# Substitutions in a nanobody against a UPF0033 protein

The starting design is a 126-residue nanobody directed at a UPF0033 domain-containing protein from Pseudomonadota.

Starting design: QVQLVESGGGLVQPGGSLRLSCAASGFSISGSYVYYMGWFRQAPGQGLEAVAAIDVGSGTAYYADSVKGRFTISRDNSKNTLYLQMNSLRAEDTAVYYCAALLLSLLRGGRYALYWGQGTLVTVSS

Target: MVKRDAVYDLKGLNCPLPVLKAKKRLAAMRPGSRLWLETTDPLAVIDIPAFCSDAGHQLIETAAVSGGHRFLVERGGTVEILR

The predicted pose of the binder on its target:
């Protein structure tokens, strides 16, 4: 029943690395596909949402996990958004 | 309509203090729709940098290493306002400061959206 989305391990990385790596990975993905980002950077809770807003990706889910947070991000359909 | 309005920016000398305010409307900052609120800054010619965040439910505060011990994020639920107290200011703190709130979208699917204010300029100069 539960579909398993890919997981990108960004634990142990601090700003700006989690966003830079997530940006590169998501740019190579098909629009509409999803990726879990696993982070330990305390500020990921606003950094990842800000990146999603800027890049036109959708933040589907956010959850606290041991030692950090994870974010389910859906790759947007267009590279140019709210500009 | 969700709106965030920052204020309290200005010119201050190194070592000084400022308190930024972010007045929210269209949602309650203590409501079940908001998960995180925080502050970003953007210095001239630089990218956007997360400065501080607060988990609305638990009250847990998070800080960038560059501001830890000098800046304090807080809120006043009765005024629906988020604050950033900035002490021991340095020239490198010069930036436009933006308030942000992560809200759960009312649309089906449980999507989160980040809302932004217009920014308030802080200049730290001798």
């Amino acid at each position: 029943m539960v579909k398993r989305d890919a997981v990108y391990d960004l634990k142990g990385l601090n700003c700006p690395l989690p966003v830079l790596k997530a940006k590169k990975r998501l740019a190579a993905m098909r629009p509409g596909s999803r990726l879990w980002l696993e982070t330990t950077d305390p500020l990921a809770v606003i950094d990842i949402p800000a990146f999603c807003s800027d890049a036109g990706h959708q933040l589907i889910e956010t959850a606290a996990v041991s030692g950090g947070h994870r974010f389910l991000v859906e790759r947007g359909g267009t590279v140019e958004i709210l500009r | 309509q969700v709106q965030l309005v920052e204020s309290g920016g200005g010119l201050v000398q190194p070592g000084g203090s400022l308190r930024l305010s972010c007045a929210a409307s269209g949602f309650s900052i203590s409501g079940s729709y908001v998960y995180y609120m925080g502050w970003f800054r953007q210095a001239p010619g630089q990218g956007l940098e997360a400065v501080a965040a607060i988990d609305v439910g638990s009250g847990t505060a998070y800080y960038a290493d560059s501001v830890k011990g000098r800046f304090t994020i807080s809120r006043d639920n009765s005024k629906n306002t988020l604050y950033l107290q900035m002490n021991s200011l340095r020239a490198e703190d010069t930036a436009v400061y933006y308030c942000a709130a992560l809200l759960l979208s009312l649309l089906r699917g449980g999507r989160y959206a980040l809302y932004w204010g217009q920014g308030t300029l802080v200049t730290v100069s001798s």

Numbering runs sequentially along each chain, without an antibody scheme. All structures here are modeled, and every effect on binding is a prediction rather than a measurement.

The binder's framework residues Phe40, Ala50 and Trp116, with Ala53 and Tyr62 of CDR2, cover a helical stretch of the target from Pro42 to Ala50. In CDR1, Tyr36 touches target Val45 and hydrogen-bonds to target His69. In CDR3, Leu102 and Leu114 meet target Pro49, while Arg111 and Tyr112 lie along the target strand spanning Leu59 to Thr62.

Each candidate changes a binder residue in the reference, meaning the best design so far.

## p.Tyr62Arg

Q: What happens when arginine replaces this CDR2 tyrosine?

A: The candidate ranks far lower than the starting design. Tyr62 rests against target Pro42 and Val45, whereas the arginine variant cannot be placed reliably. A flexible, charged side chain probably suits this nonpolar patch poorly.

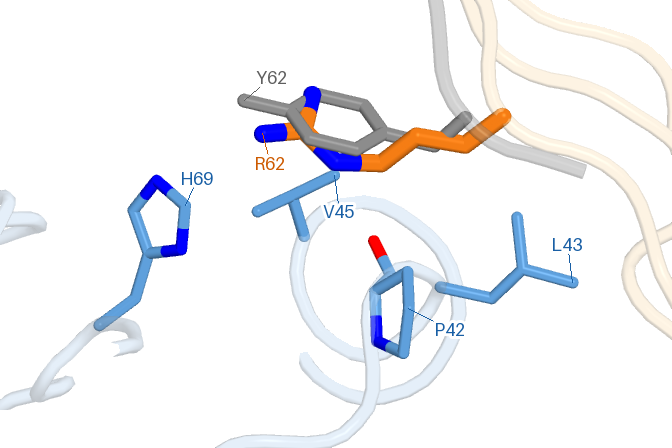
Binder p.Tyr62Arg is shown with the old side chain in gray, the new in orange, and target Pro42, Leu43, Val45 and His69 in blue. Throughout, dashed lines are the polar contacts of just the one model drawn; the description keeps to bonds found in a majority of the models.

## p.Leu102Gln

Q: How does glutamine fare at this CDR3 position?

A: It is predicted to impair binding severely. Leu102 bridges the target's helical Pro49 and strand residue Leu59, and with glutamine no trustworthy complex emerges. Burying an amide between nonpolar side chains is likely costly.

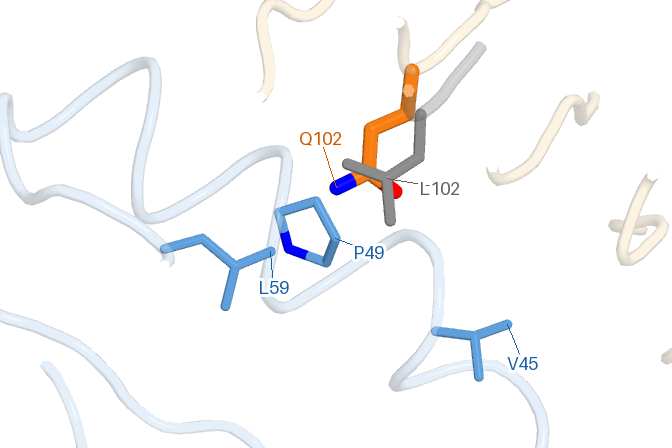
The p.Leu102Gln site appears with target Val45, Pro49 and Leu59.

## p.Leu102Met

Q: What does methionine do in the same place?

A: This substitution is expected to hurt. Methionine is hydrophobic, yet no dependable pose shows it taking over leucine's contacts with target Pro49 and Leu59. Leucine's branched shape may matter too.

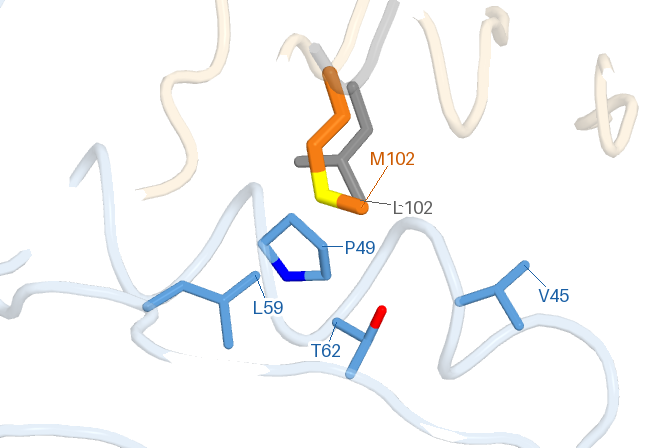
Target Val45, Pro49, Leu59 and Thr62 surround p.Leu102Met.

## p.Tyr62Phe

Q: What follows from removing the hydroxyl of binder Tyr62?

A: The change is predicted to be harmless, without displacing the reference. Phenylalanine still meets target Pro42 but loses target Val45, suggesting that the ring matters more than its hydroxyl.

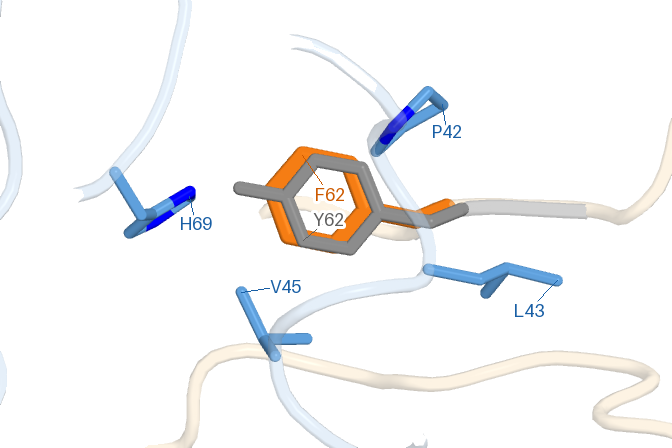
Here p.Tyr62Phe is drawn beside target Pro42, Leu43, Val45 and His69.

## p.Gly38Lys

Q: How does lysine compare with glycine in CDR1?

A: The candidate ranks about level and is not kept. Gly38 only grazes target Ile46, while Lys38 hydrogen-bonds to the backbone of target Ile81 in a different binding pose. The tie therefore does not show that lysine fits the original arrangement.

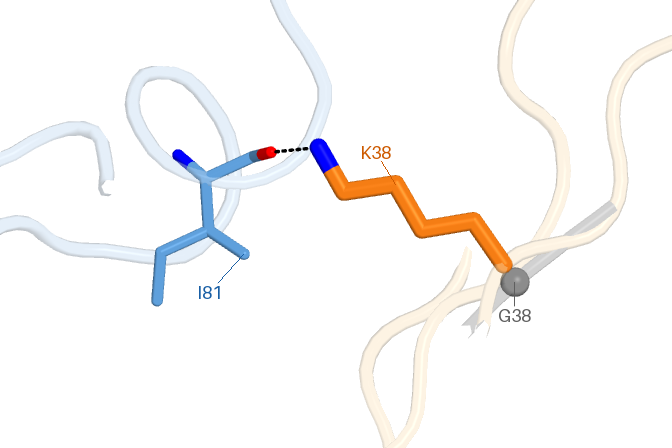
With the old binder laid onto the new pose, p.Gly38Lys appears near target Ile81.

## p.Leu102Asn

Q: What is the effect of asparagine at binder position 102?

A: The result is expected to be a weaker binder. Leucine's packing on target Pro49 and Leu59 gives way to an uncertain pose. Asparagine branches much as leucine does, so its polarity is the likely drawback.

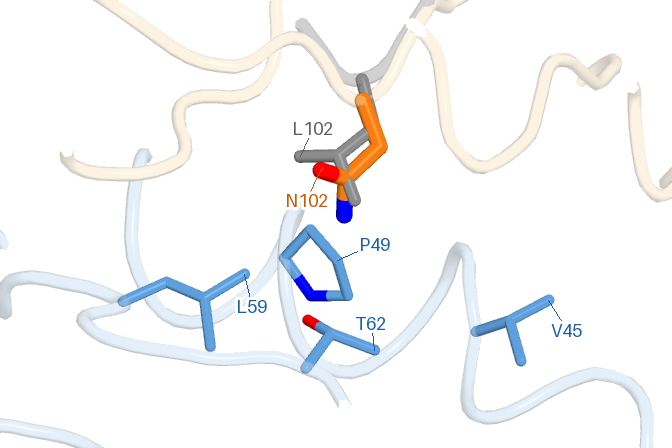
This view shows p.Leu102Asn with target Val45, Pro49, Leu59 and Thr62.

## p.Tyr33Asn

Q: What if Tyr33 in CDR1 becomes asparagine?

A: The substitution is expected to help, and this candidate becomes the reference. Neither side chain touches the target consistently, so the contacts do not explain the gain.

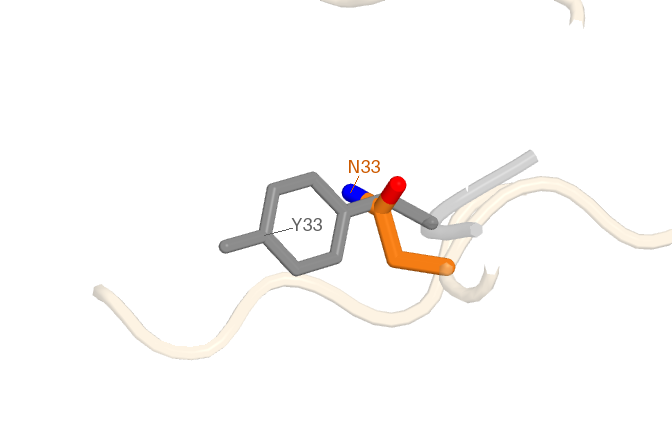
No target residue is close enough to be drawn with p.Tyr33Asn.

## p.Leu102Thr

Q: With Asn33 carried forward, how does threonine fare in place of binder Leu102?

A: It ranks lower. Threonine keeps target Pro49 but loses target Leu59, probably because it is too short to span them. Binder Arg111 gains packing on target Ile60, which apparently does not compensate.

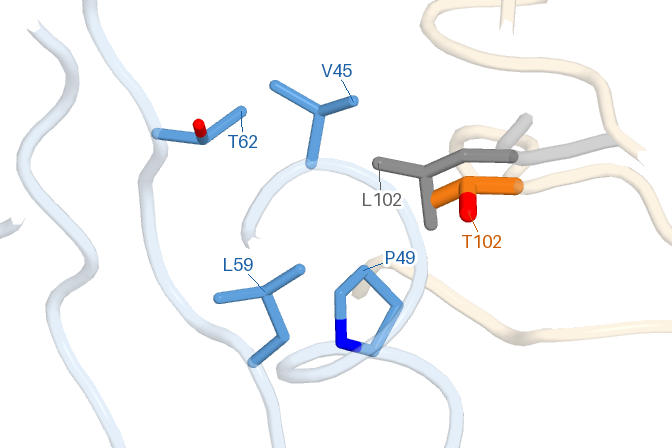
Target Val45, Pro49, Leu59 and Thr62 frame p.Leu102Thr.

## p.Leu114Phe

Q: What does an aromatic ring do at this CDR3 position?

A: Phenylalanine is predicted to improve binding and joins Asn33 in the reference. It retains leucine's contacts with target Pro49 and Ala50 and also reaches target Ser53. The broader side chain plausibly covers more of the helix face.

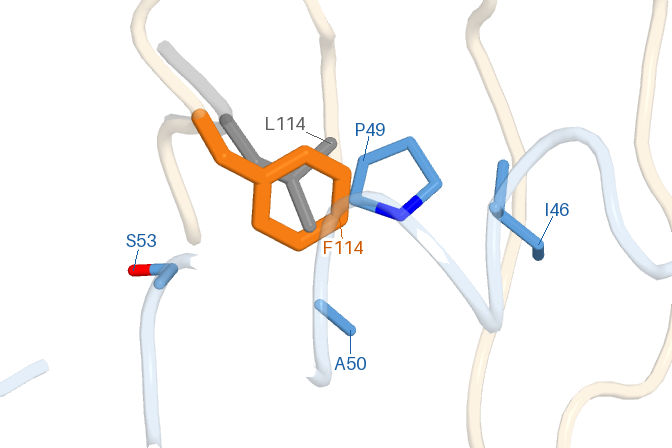
The close-up places p.Leu114Phe beside target Ile46, Pro49, Ala50 and Ser53.

## p.Tyr62Leu

Q: How does leucine compare with the ring at binder position 62?

A: It is predicted to be harmful. In this reference Tyr62 touches target Pro42, Val45 and His69, of which leucine keeps only Pro42. Binder Tyr36 also loses contact with target Thr62 and His69, although binder Phe40 picks up target Asp47 and binder Tyr112 hydrogen-bonds to target Thr62. A flat ring seems to fit here better.

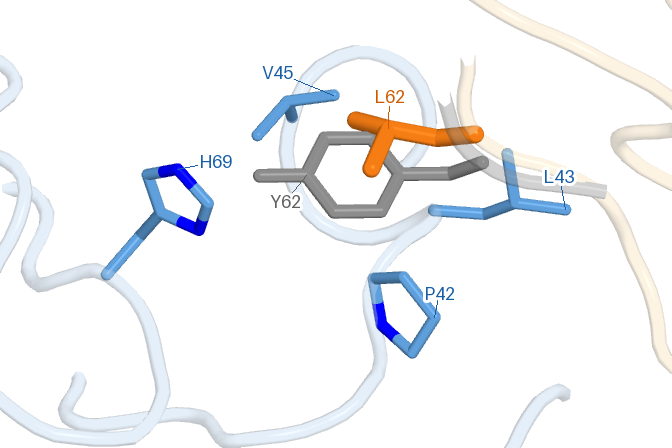
Target Pro42, Leu43, Val45 and His69 accompany p.Tyr62Leu.

## p.Leu102Phe

Q: What happens when binder Leu102 grows into phenylalanine?

A: The candidate ranks lower than the reference. The ring keeps target Pro49 and Leu59 and adds target Thr62. Meanwhile, binder Tyr36 loses its packing and hydrogen bond with that threonine, and trades packing on target His69 for a hydrogen bond. The extra bulk may crowd Tyr36.

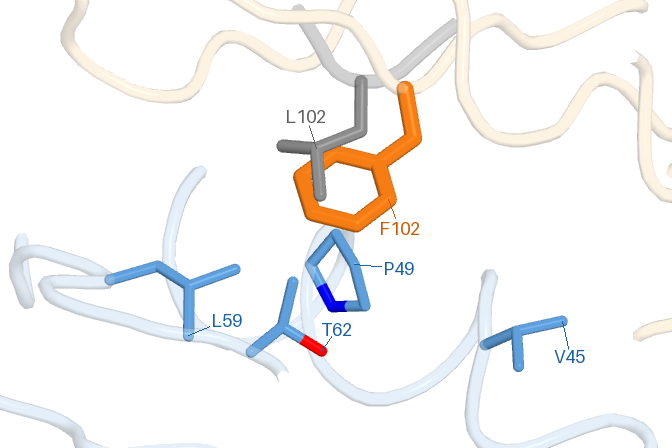
Around p.Leu102Phe are target Val45, Pro49, Leu59 and Thr62.

## p.Asp55Glu

Q: What comes of lengthening this acidic CDR2 side chain?

A: Little change in binding is expected, and the reference stands. Both acids hydrogen-bond to target His69, so the site appears to accept either length.

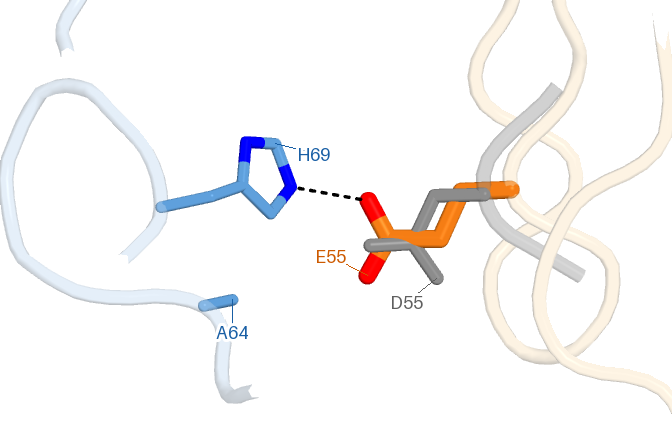
Target Ala64 and His69 are drawn with p.Asp55Glu.

## p.Tyr112Asn

Q: How does asparagine fare in place of this CDR3 tyrosine?

A: It is predicted to be neutral and is not carried forward. Tyr112 lies along target Leu59 through Thr62, with a backbone hydrogen bond to target Gln58. Asn112 packs against target Leu59 alone but hydrogen-bonds to its backbone, which may offset the lost surface.

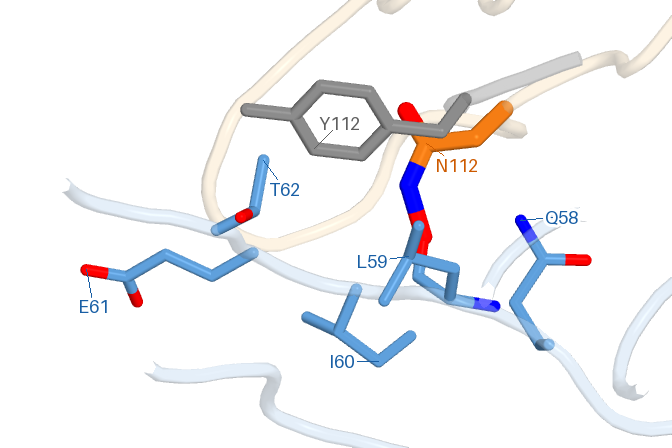
Target residues Gln58 through Thr62 run alongside p.Tyr112Asn.

## p.Tyr35Lys

Q: What if lysine replaces Tyr35 in CDR1?

A: This candidate ranks higher and becomes the reference. Lysine settles against target Thr62, which tyrosine only brushes. Binder Arg111 gains packing on target Ile60 and a salt bridge to target Glu74, and binder Tyr112 forms a backbone-to-backbone hydrogen bond with target Leu59. Hydrogen bonds from binder Tyr36 to target Thr62 and from binder Asp55 to target His69 disappear. The benefit may come partly from CDR3 sitting better on the strand.

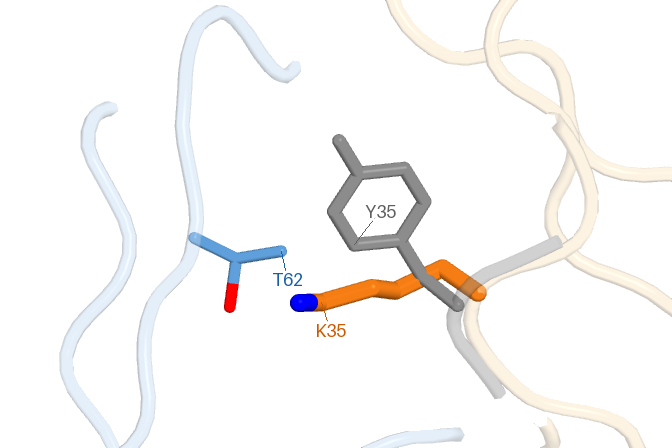
Target Thr62 appears next to p.Tyr35Lys.

## p.Arg111Ser

Q: With Lys35 in place, what does serine do at this CDR3 position?

A: It ranks about the same, leaving the reference unchanged. On the target, arginine touches Gln58 and Ile60 and pairs with Glu74, but also sits near the positive Arg34. Serine keeps the packing and hydrogen-bonds to target Gln58. Losing both attraction and repulsion may roughly cancel out.

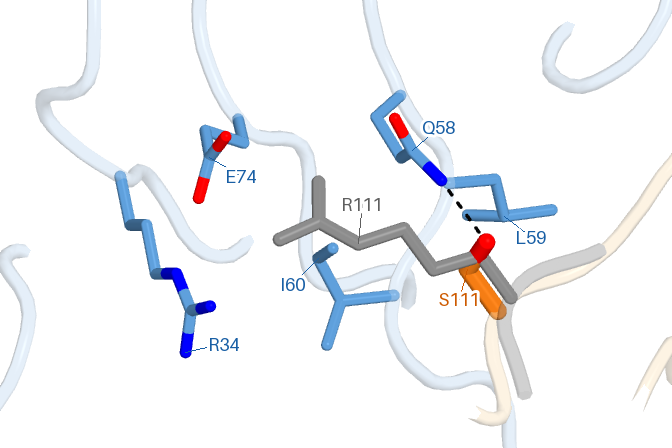
The view of p.Arg111Ser includes target Arg34, Gln58, Ile60 and Glu74.

## p.Arg111Lys

Q: How does lysine compare with binder Arg111?

A: No clear change in binding is predicted, so arginine stays. Lysine keeps only the contact with target Gln58, and the backbone hydrogen bond of binder Tyr112 shifts from target Leu59 to Gln58. The salt bridge again looks dispensable.

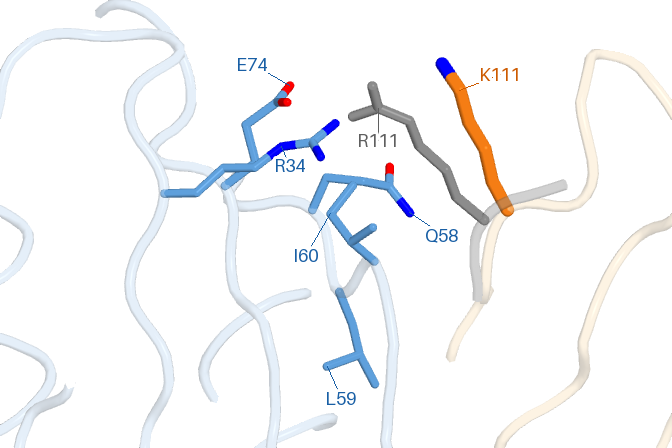
Target Arg34, Gln58, Ile60 and Glu74 are shown around p.Arg111Lys.

## The final design and what the target wants

The best design combines p.Tyr33Asn, p.Leu114Phe and p.Tyr35Lys. It ranks far higher than the start, and its interface is modeled with confidence.

Final design: QVQLVESGGGLVQPGGSLRLSCAASGFSISGSNVKYMGWFRQAPGQGLEAVAAIDVGSGTAYYADSVKGRFTISRDNSKNTLYLQMNSLRAEDTAVYYCAALLLSLLRGGRYAFYWGQGTLVTVSS

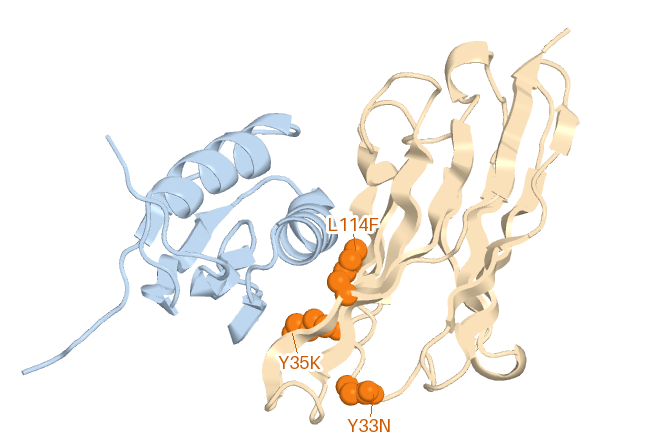
The whole final complex shows the target in pale blue, the binder in pale orange, and side chains that differ from the start as orange spheres.

The predictions favor a binder that covers the target's helical face with nonpolar side chains while CDR3 follows the adjacent strand. At binder position 102 they favor leucine, spanning target Pro49 and Leu59, over every alternative tried. They prefer an aromatic ring at binder position 62, against target Pro42, and phenylalanine over leucine at position 114. Binder Tyr36, Phe40, Ala50, Ala53 and Trp116 complete the helix contact, though their preferences are untested.

In CDR1, the models prefer Lys35 beside target Thr62 and, for unclear reasons, Asn33. Binder positions 55, 111 and 112 tolerate the polar replacements tried. The predictions argue against arginine or leucine at binder position 62, and against polar, more flexible or bulkier side chains at position 102.